The target is a bacterial NlpC/P60 domain-containing protein.

Target sequence: MWGGNSAKGCDCSGFVQTVYKANGIQLPRDARQQALKGKQIIPADDFSNVEPGDLLFFGTGNRITHVGLSLGGYRFIHQDSEVRLSSFDEHDPDFSAYRKRTFKRIQRILK

Starting nanobody, numbered sequentially rather than by an antibody scheme: EVQLVESGGGLVQAGGSLRLSCVASGINSSTSAMAWYRQPPGNERDWVATIYGSSTYYADSVKGRFTVSRDNAKNTLYLQMNSLEPEDTATYYCWDMFGLIWGQGTLVTVSS

This is the structural model for those sequences.
């Protein structure tokens, strides 16, 4: 089970690495390096062009410190102490003002 | 070959119920995050529900009406849909998040 300390990659970027490795795609271990892979997606204001599997990157200033995996639109799943869902939509129960404020960019690994 | 096959769709009157199934093969879906999505006619695919471990998550539009579950022995994901409304009309897709794989979809039509 992902979400604990029992598997390699118990942090956010290790979670993403494990998901993509299960698909035969090697990603770097570090979120900063992951943010350089694939194609950058410029999200629409309503995030309608963000697709399941896209990678969302978070951080402060120019530094990437966290990554999550999109469920499409505003929702994403990520390893943050545990595996959890979060959202940028303030009407969602899983809304995270912190993650919305620190959001930096989106990368699409899948064609 | 890894496959997800949805079934159980059909025509139902508003207020009715349907149970959708998604049978996985070629993977062990019990270790994955599994999800249901739906694509209304002429619209984009929308997230409906996710199950990961024993945790379940729902879009607000279906909360209280839909229940996601799985039977690990049968490698099968379920979506129980109650109190169906015409707005629930869509093709429903099963998605294996860790495998990044979609099923073929099953059509649900809710008539008024």
């Amino acid at each position: 089970m992902w979400g604990g300390n029992s598997a390699k990659g118990c942090d956010c970027s290790g979670f993403v690495q494990t998901v993509y490795k299960a698909n035969g795609i090697q990603l770097p271990r570090d979120a900063r390096q992951q943010a350089l892979k694939g194609k950058q997606i410029i999200p629409a204001d309503d995030f309608s062009n963000v697709e399941p599997g896209d990678l969302l990157f978070f951080g402060t200033g120019n530094r990437i410190t966290h990554v999550g995996l999109s469920l499409g639109g505003y929702r994403f799943i990520h390893q943050d102490s545990e595996v959890r869902l979060s959202s940028f939509d303030e009407h969602d129960p899983d809304f995270s003002a912190y993650r919305k404020r620190t959001f930096k960019r989106i990368q699409r690994i899948l064609k | 070959e890894v496959q997800l096959v949805e079934s159980g769709g059909g025509l139902v009157q508003a207020g009715g119920s349907l149970r959708l199934s998604c049978v996985a093969s070629g993977i062990n879906s019990s270790t994955s995050a599994m999800a249901w999505y739906r694509q209304p006619p002429g619209n984009e695919r929308d997230w409906v529900a996710t199950i990961y471990g024993s945790s379940t998550y729902y879009a607000d539009s279906v909360k209280g009406r839909f229940t996601v579950s799985r039977d690990n022995a049968k490698n099968t994901l379920y979506l129980q849909m109650n109190s169906l409304e015409p707005e629930d009309t869509a093709t429903y897709y099963c998605w294996d998040m860790f495998g990044l794989i979609w099923g073929q979809g099953t059509l649900v039509t809710v008539s008024s």

All structures and effects described here are computed, and none has been confirmed by experiment.

## Mutant 1: S32N, A33Y, Y52H

In the nanobody's CDR1, S32 and A33 have no steady contact with the target, while Y52 in CDR2 rests on target V83. With all three changed, predicted affinity falls. The mutant has no reliable pose, and no single change can be blamed.

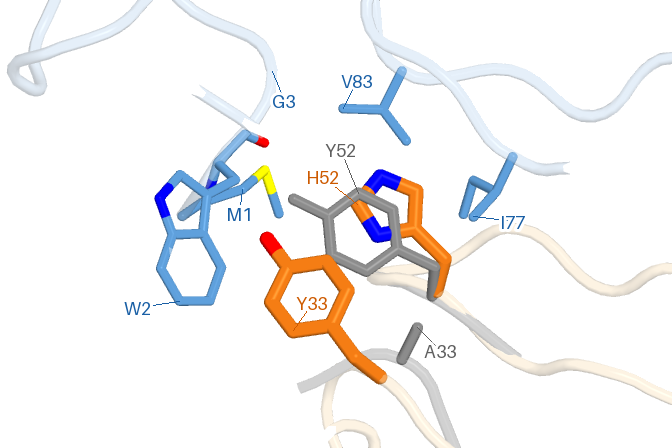
Y52H and A33Y overlaid on the earlier pose near target I77 and V83, with old side chains gray, new ones orange and target residues blue. These views use one predicted model apiece and draw its polar contacts as dashes; the discussion ignores those that don't recur across predictions.

## Mutant 2: F98R

F98 in CDR3 lies against target F15 and V19, and its backbone hydrogen-bonds to target N23. Arginine lowers predicted affinity and leaves the pose uncertain. At this stage the ring may supply nonpolar contact that a charged side chain cannot replace.

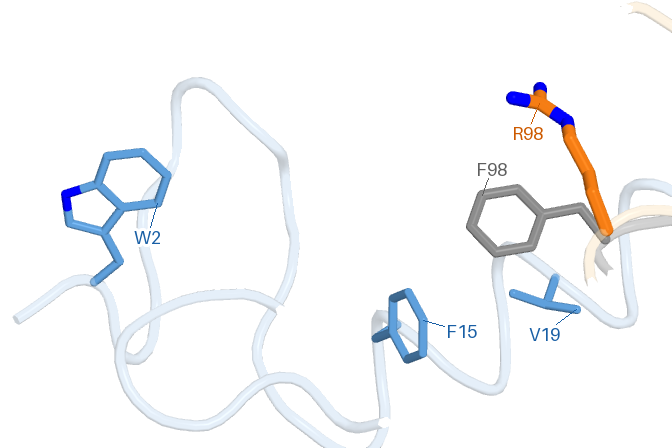
F98R beside target W2, F15 and V19.

## Mutant 3: A33Y

The nanobody's small A33, which makes no steady contact, now changes alone. Predicted affinity rises, and this mutant becomes the running best. Y33 reaches target V19 and L69, probably covering nonpolar surface that alanine leaves open. The pose shifts, bringing binder Y52 and M97 onto target V19 and taking F98 off it.

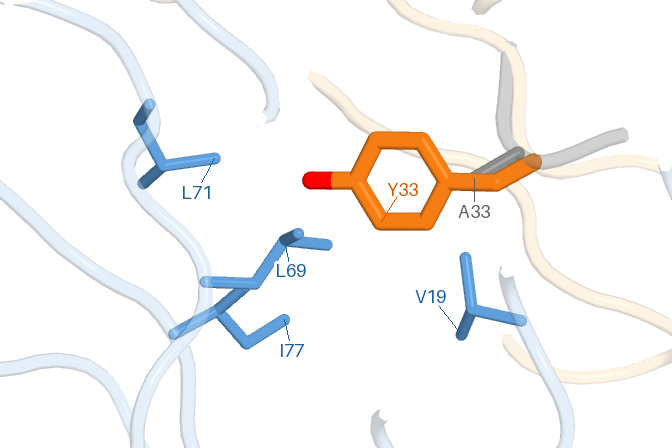
A33Y near target V19, L69 and L71, with the old binder overlaid on the new pose.

## Mutant 4: Y52V, Y57F, F98R

In the running best, CDR2's Y52 touches target F15 and V19, Y57 touches target I77 and V83, and CDR3's F98 touches target N23. Predicted affinity rises again, so all three changes are carried forward.

V52 meets target F15 and I77, F57 extends its reach to target R84 and L85, and R98 both touches N23 and bonds to it through the backbone. Arginine may be tolerable now because position 98 has already left the nonpolar patch, though the credit cannot be divided.

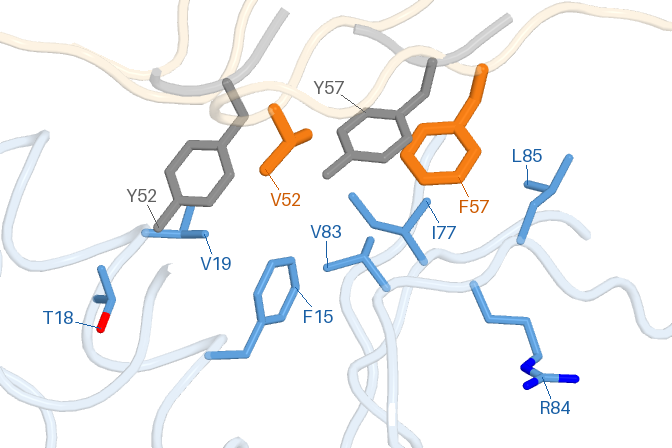
Y57F and Y52V among target F15, I77, V83, R84 and L85.

## Mutant 5: L100F

L100 in CDR3 sits against L110 and K111 at the target's C-terminus. Phenylalanine brings a fall in predicted affinity. The ring touches target Y20, N23, G53 and L110 but leaves K111, and binder S29 loses its hydrogen bond to the backbone of target A22. The extra bulk may disturb the fit.

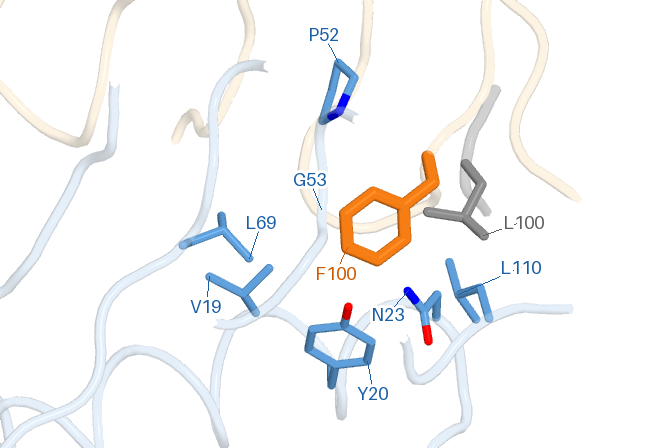
L100F near target Y20, N23, G53 and L110, with the old binder overlaid on the new pose.

## Mutant 6: F57Y

Binder F57 lies across target strand residues I77, V83, R84 and L85. When its hydroxyl is restored, predicted affinity falls sharply and no dependable pose remains. The polar group may be hard to accommodate here. Earlier designs tolerate Y57, however, so the penalty seems to depend on neighbouring residues.

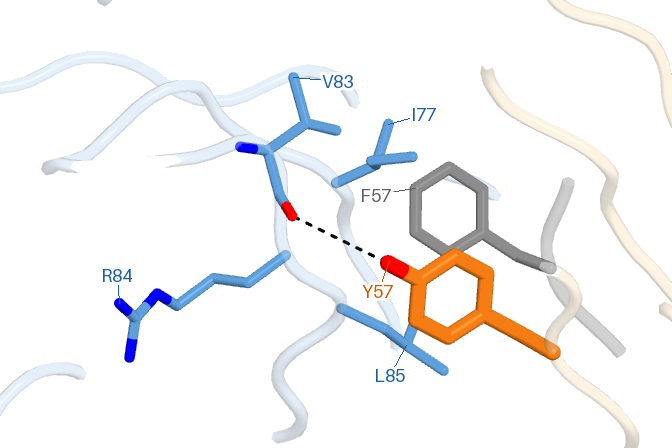
F57Y against target I77, V83, R84 and L85.

## Mutant 7: V52F

Binder V52 contacts target F15 and I77. The fall in predicted affinity with phenylalanine is large, and the pose becomes uncertain. Since tyrosine fits here in earlier designs, the likely problem is crowding in the present arrangement rather than aromatic chemistry itself.

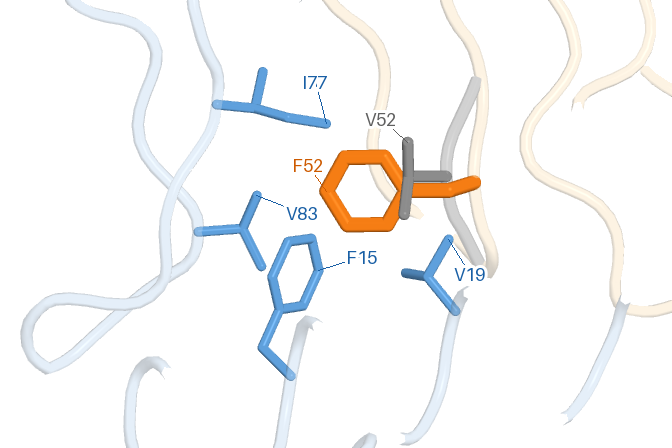
V52F overlaid on the earlier pose near target F15, V19 and I77.

## Mutant 8: T50S

T50 in CDR2 leans on target L71. Removing its methyl group lowers predicted affinity. Serine only grazes L71, and binder F57 slips off target R84 and L85, suggesting that the methyl helps seat CDR2.

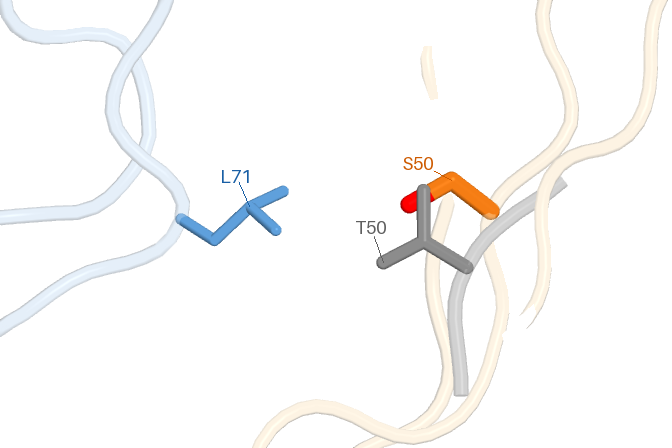
T50S beside target L71.

## Mutant 9: S29Y, Y33L, T50W

Binder S29 hydrogen-bonds to the backbone of target A22, and T50 touches target L71. Y33 by now covers target V19, L69 and L71 and hydrogen-bonds to the backbone of S70. Predicted affinity falls for the triple mutant.

In a shifted pose, W50 takes up target L69, L71 and I77, L33 has only a backbone bond to target N23, and Y29 finds no steady partner. The tryptophan's contacts apparently fail to offset the losses.

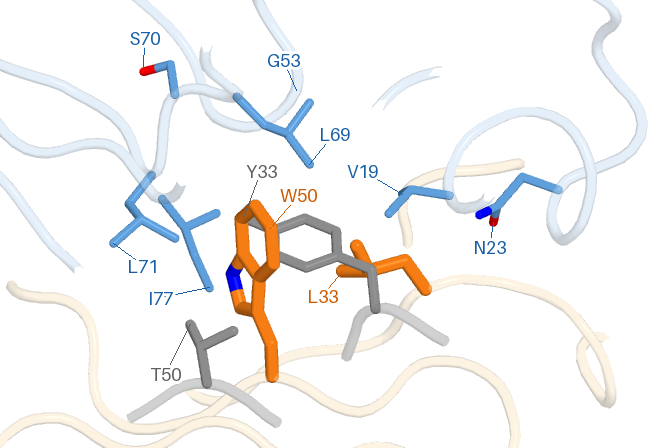
Y33L and T50W near target N23, L69, L71 and I77.

## Mutant 10: Y33V, V52F, M97L

Binder Y33 spans target V19 and L69 to L71, V52 meets target F15 and I77, and CDR3's M97 touches target V19, Y20 and L110. Predicted affinity falls steeply, with no trustworthy pose. V52F does this alone, so little can be learned about the other two changes.

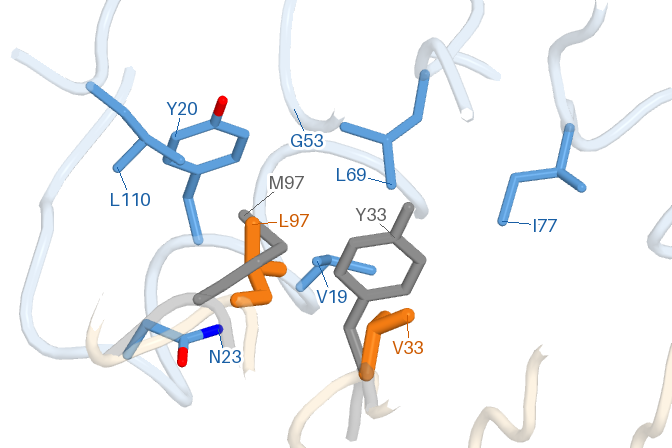
M97L and Y33V overlaid on the earlier pose near target V19, Y20, L69 and L110.

## Mutant 11: Y33L, S55A, R98K

Binder Y33, which spans target V19 and L69 to L71, changes along with S55, which brushes target V83, and R98, which contacts target N23. Predicted affinity stays about level, and the running best is kept.

L33 retains only target V19, and A55 has no steady contact. K98 preserves the N23 contacts and adds target A22. Leucine may partly stand in for the ring, or the other changes may compensate.

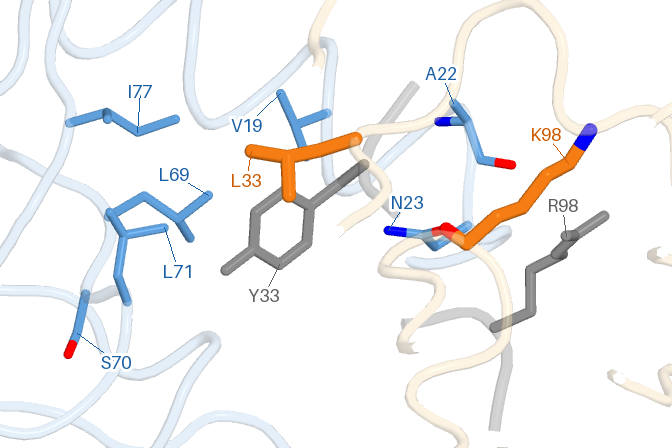
Y33L and R98K near target V19, A22, N23 and L69.

## Mutant 12: Y33Q

Here binder Y33 is replaced alone at its site on target V19 and L69 to L71. Predicted affinity falls. Glutamine hardly reaches V19, the pose moves, and binder T50 leaves target L71. A flexible polar side chain probably suits this nonpolar patch poorly.

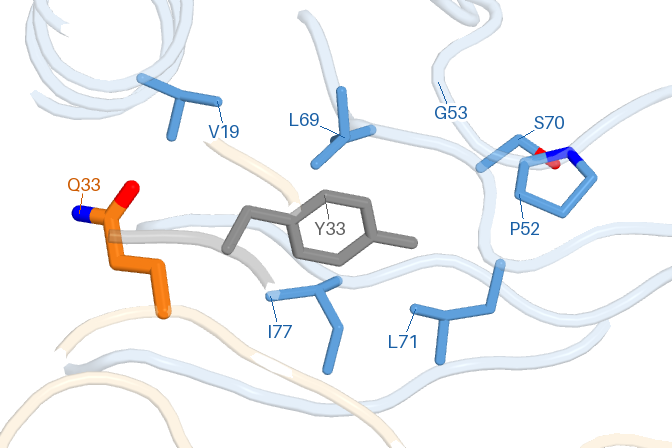
Y33Q near target V19, L69, S70 and L71.

## Mutant 13: Y58I

Y58 in CDR2 has no steady target contact. Isoleucine leaves predicted affinity essentially unchanged and is not carried forward. It finds no partner either, as expected for a position outside the interface.

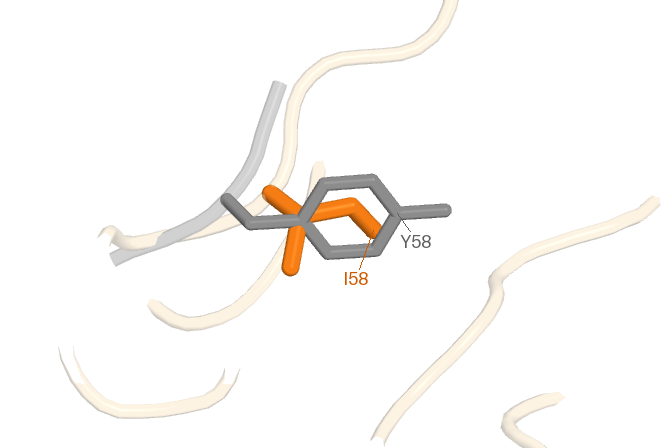
Y58I, with no target residue close enough to draw.

## Mutant 14: S30P, Y33K, Y58F

Binder S30 and Y58 have no steady contacts, whereas Y33 lies on target V19, L69 and L71. A large fall in predicted affinity follows, and the pose is unresolved. Lysine would put a charge on nonpolar surface and proline could distort CDR1, but neither is tested alone.

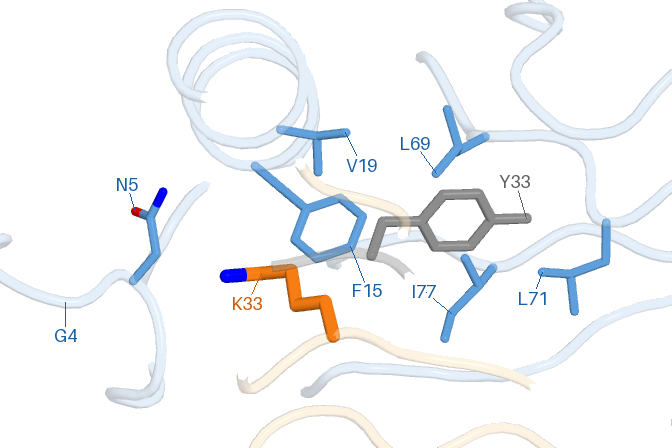
Y33K near target F15, V19, L69 and L71.

## Mutant 15: S32N

S32 in CDR1 makes no steady contact with the target. With asparagine, predicted affinity falls. N32 has no partner either, so its own contacts do not explain the result. The pose shifts and binder S29, T50 and V52 lose contacts, perhaps through altered loop shape.

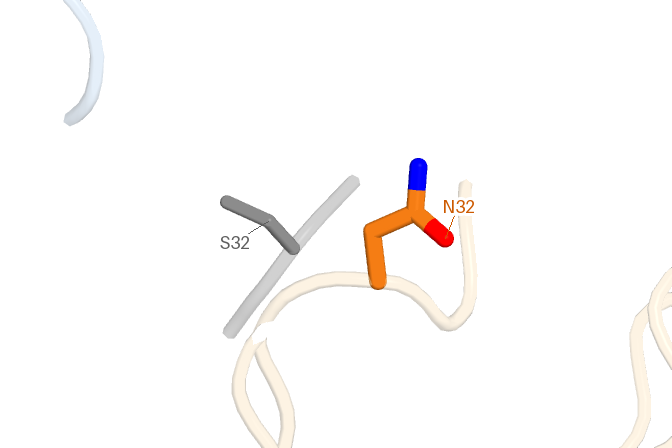
S32N, with the old binder overlaid on the new pose and no target residue close enough to draw.

## Mutant 16: L100N

Binder L100 rests on target L110 and K111. Predicted affinity rises greatly with asparagine, making this mutant the running best. N100 stays on L110 and hydrogen-bonds to the backbone of K111. A compact amide can probably satisfy this chain end in a way that leucine and phenylalanine cannot.

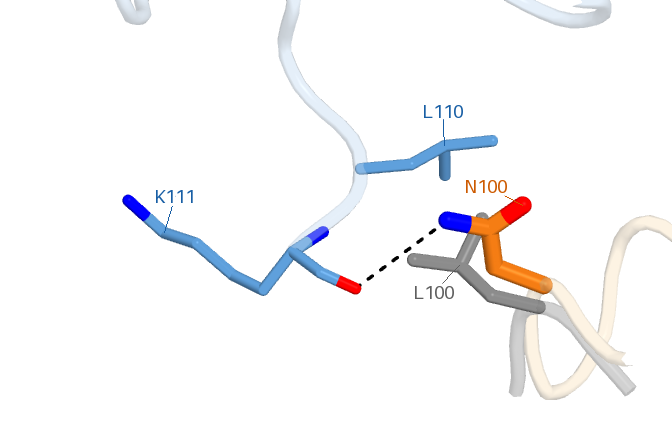
L100N beside target L110 and K111.

## What the target favors

The overall best is mutant 16, which carries A33Y, Y52V, Y57F, F98R and L100N. Its modelled interface is confident, and its predicted affinity is far above the starting design's.

Final sequence: EVQLVESGGGLVQAGGSLRLSCVASGINSSTSYMAWYRQPPGNERDWVATIVGSSTFYADSVKGRFTVSRDNAKNTLYLQMNSLEPEDTATYYCWDMRGNIWGQGTLVTVSS

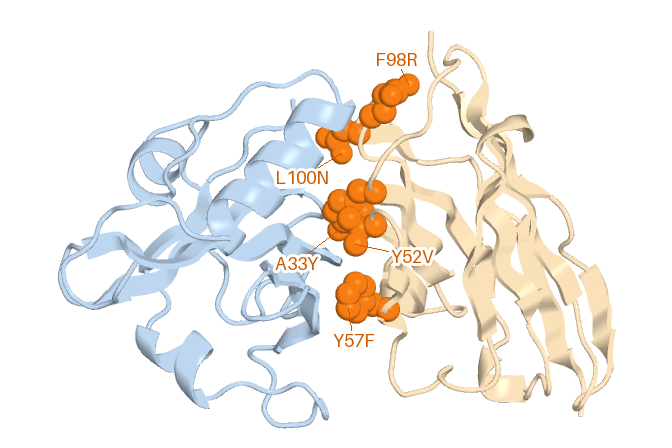
The final complex, with the target pale blue, the binder pale orange and side chains that differ from the start as orange spheres.

The predictions favor nonpolar coverage of target V19, L69, L71 and I77, supported by hydrogen bonds to the target's backbone. On the binder, this means tyrosine at 33, threonine rather than serine at 50, compact valine at 52 paired with phenylalanine at 57, and asparagine at 100 to engage target K111.

Unchanged binder residues complete the modelled interface. M97 touches target V19, Y20, N23 and L110, while Y37, W95 and W102 gather around target P52. Y37 also bonds to the backbone of target L71, W47 covers target L71, R75 and L85, and D46 forms a salt bridge with target R75.

In this setting, the predictions argue against glutamine at binder position 33, phenylalanine at 52 or 100, a hydroxyl on the ring at 57, and asparagine at 32. These preferences can depend on context, as both A33Y and F98R appear in one mutant with lower predicted affinity and another with higher.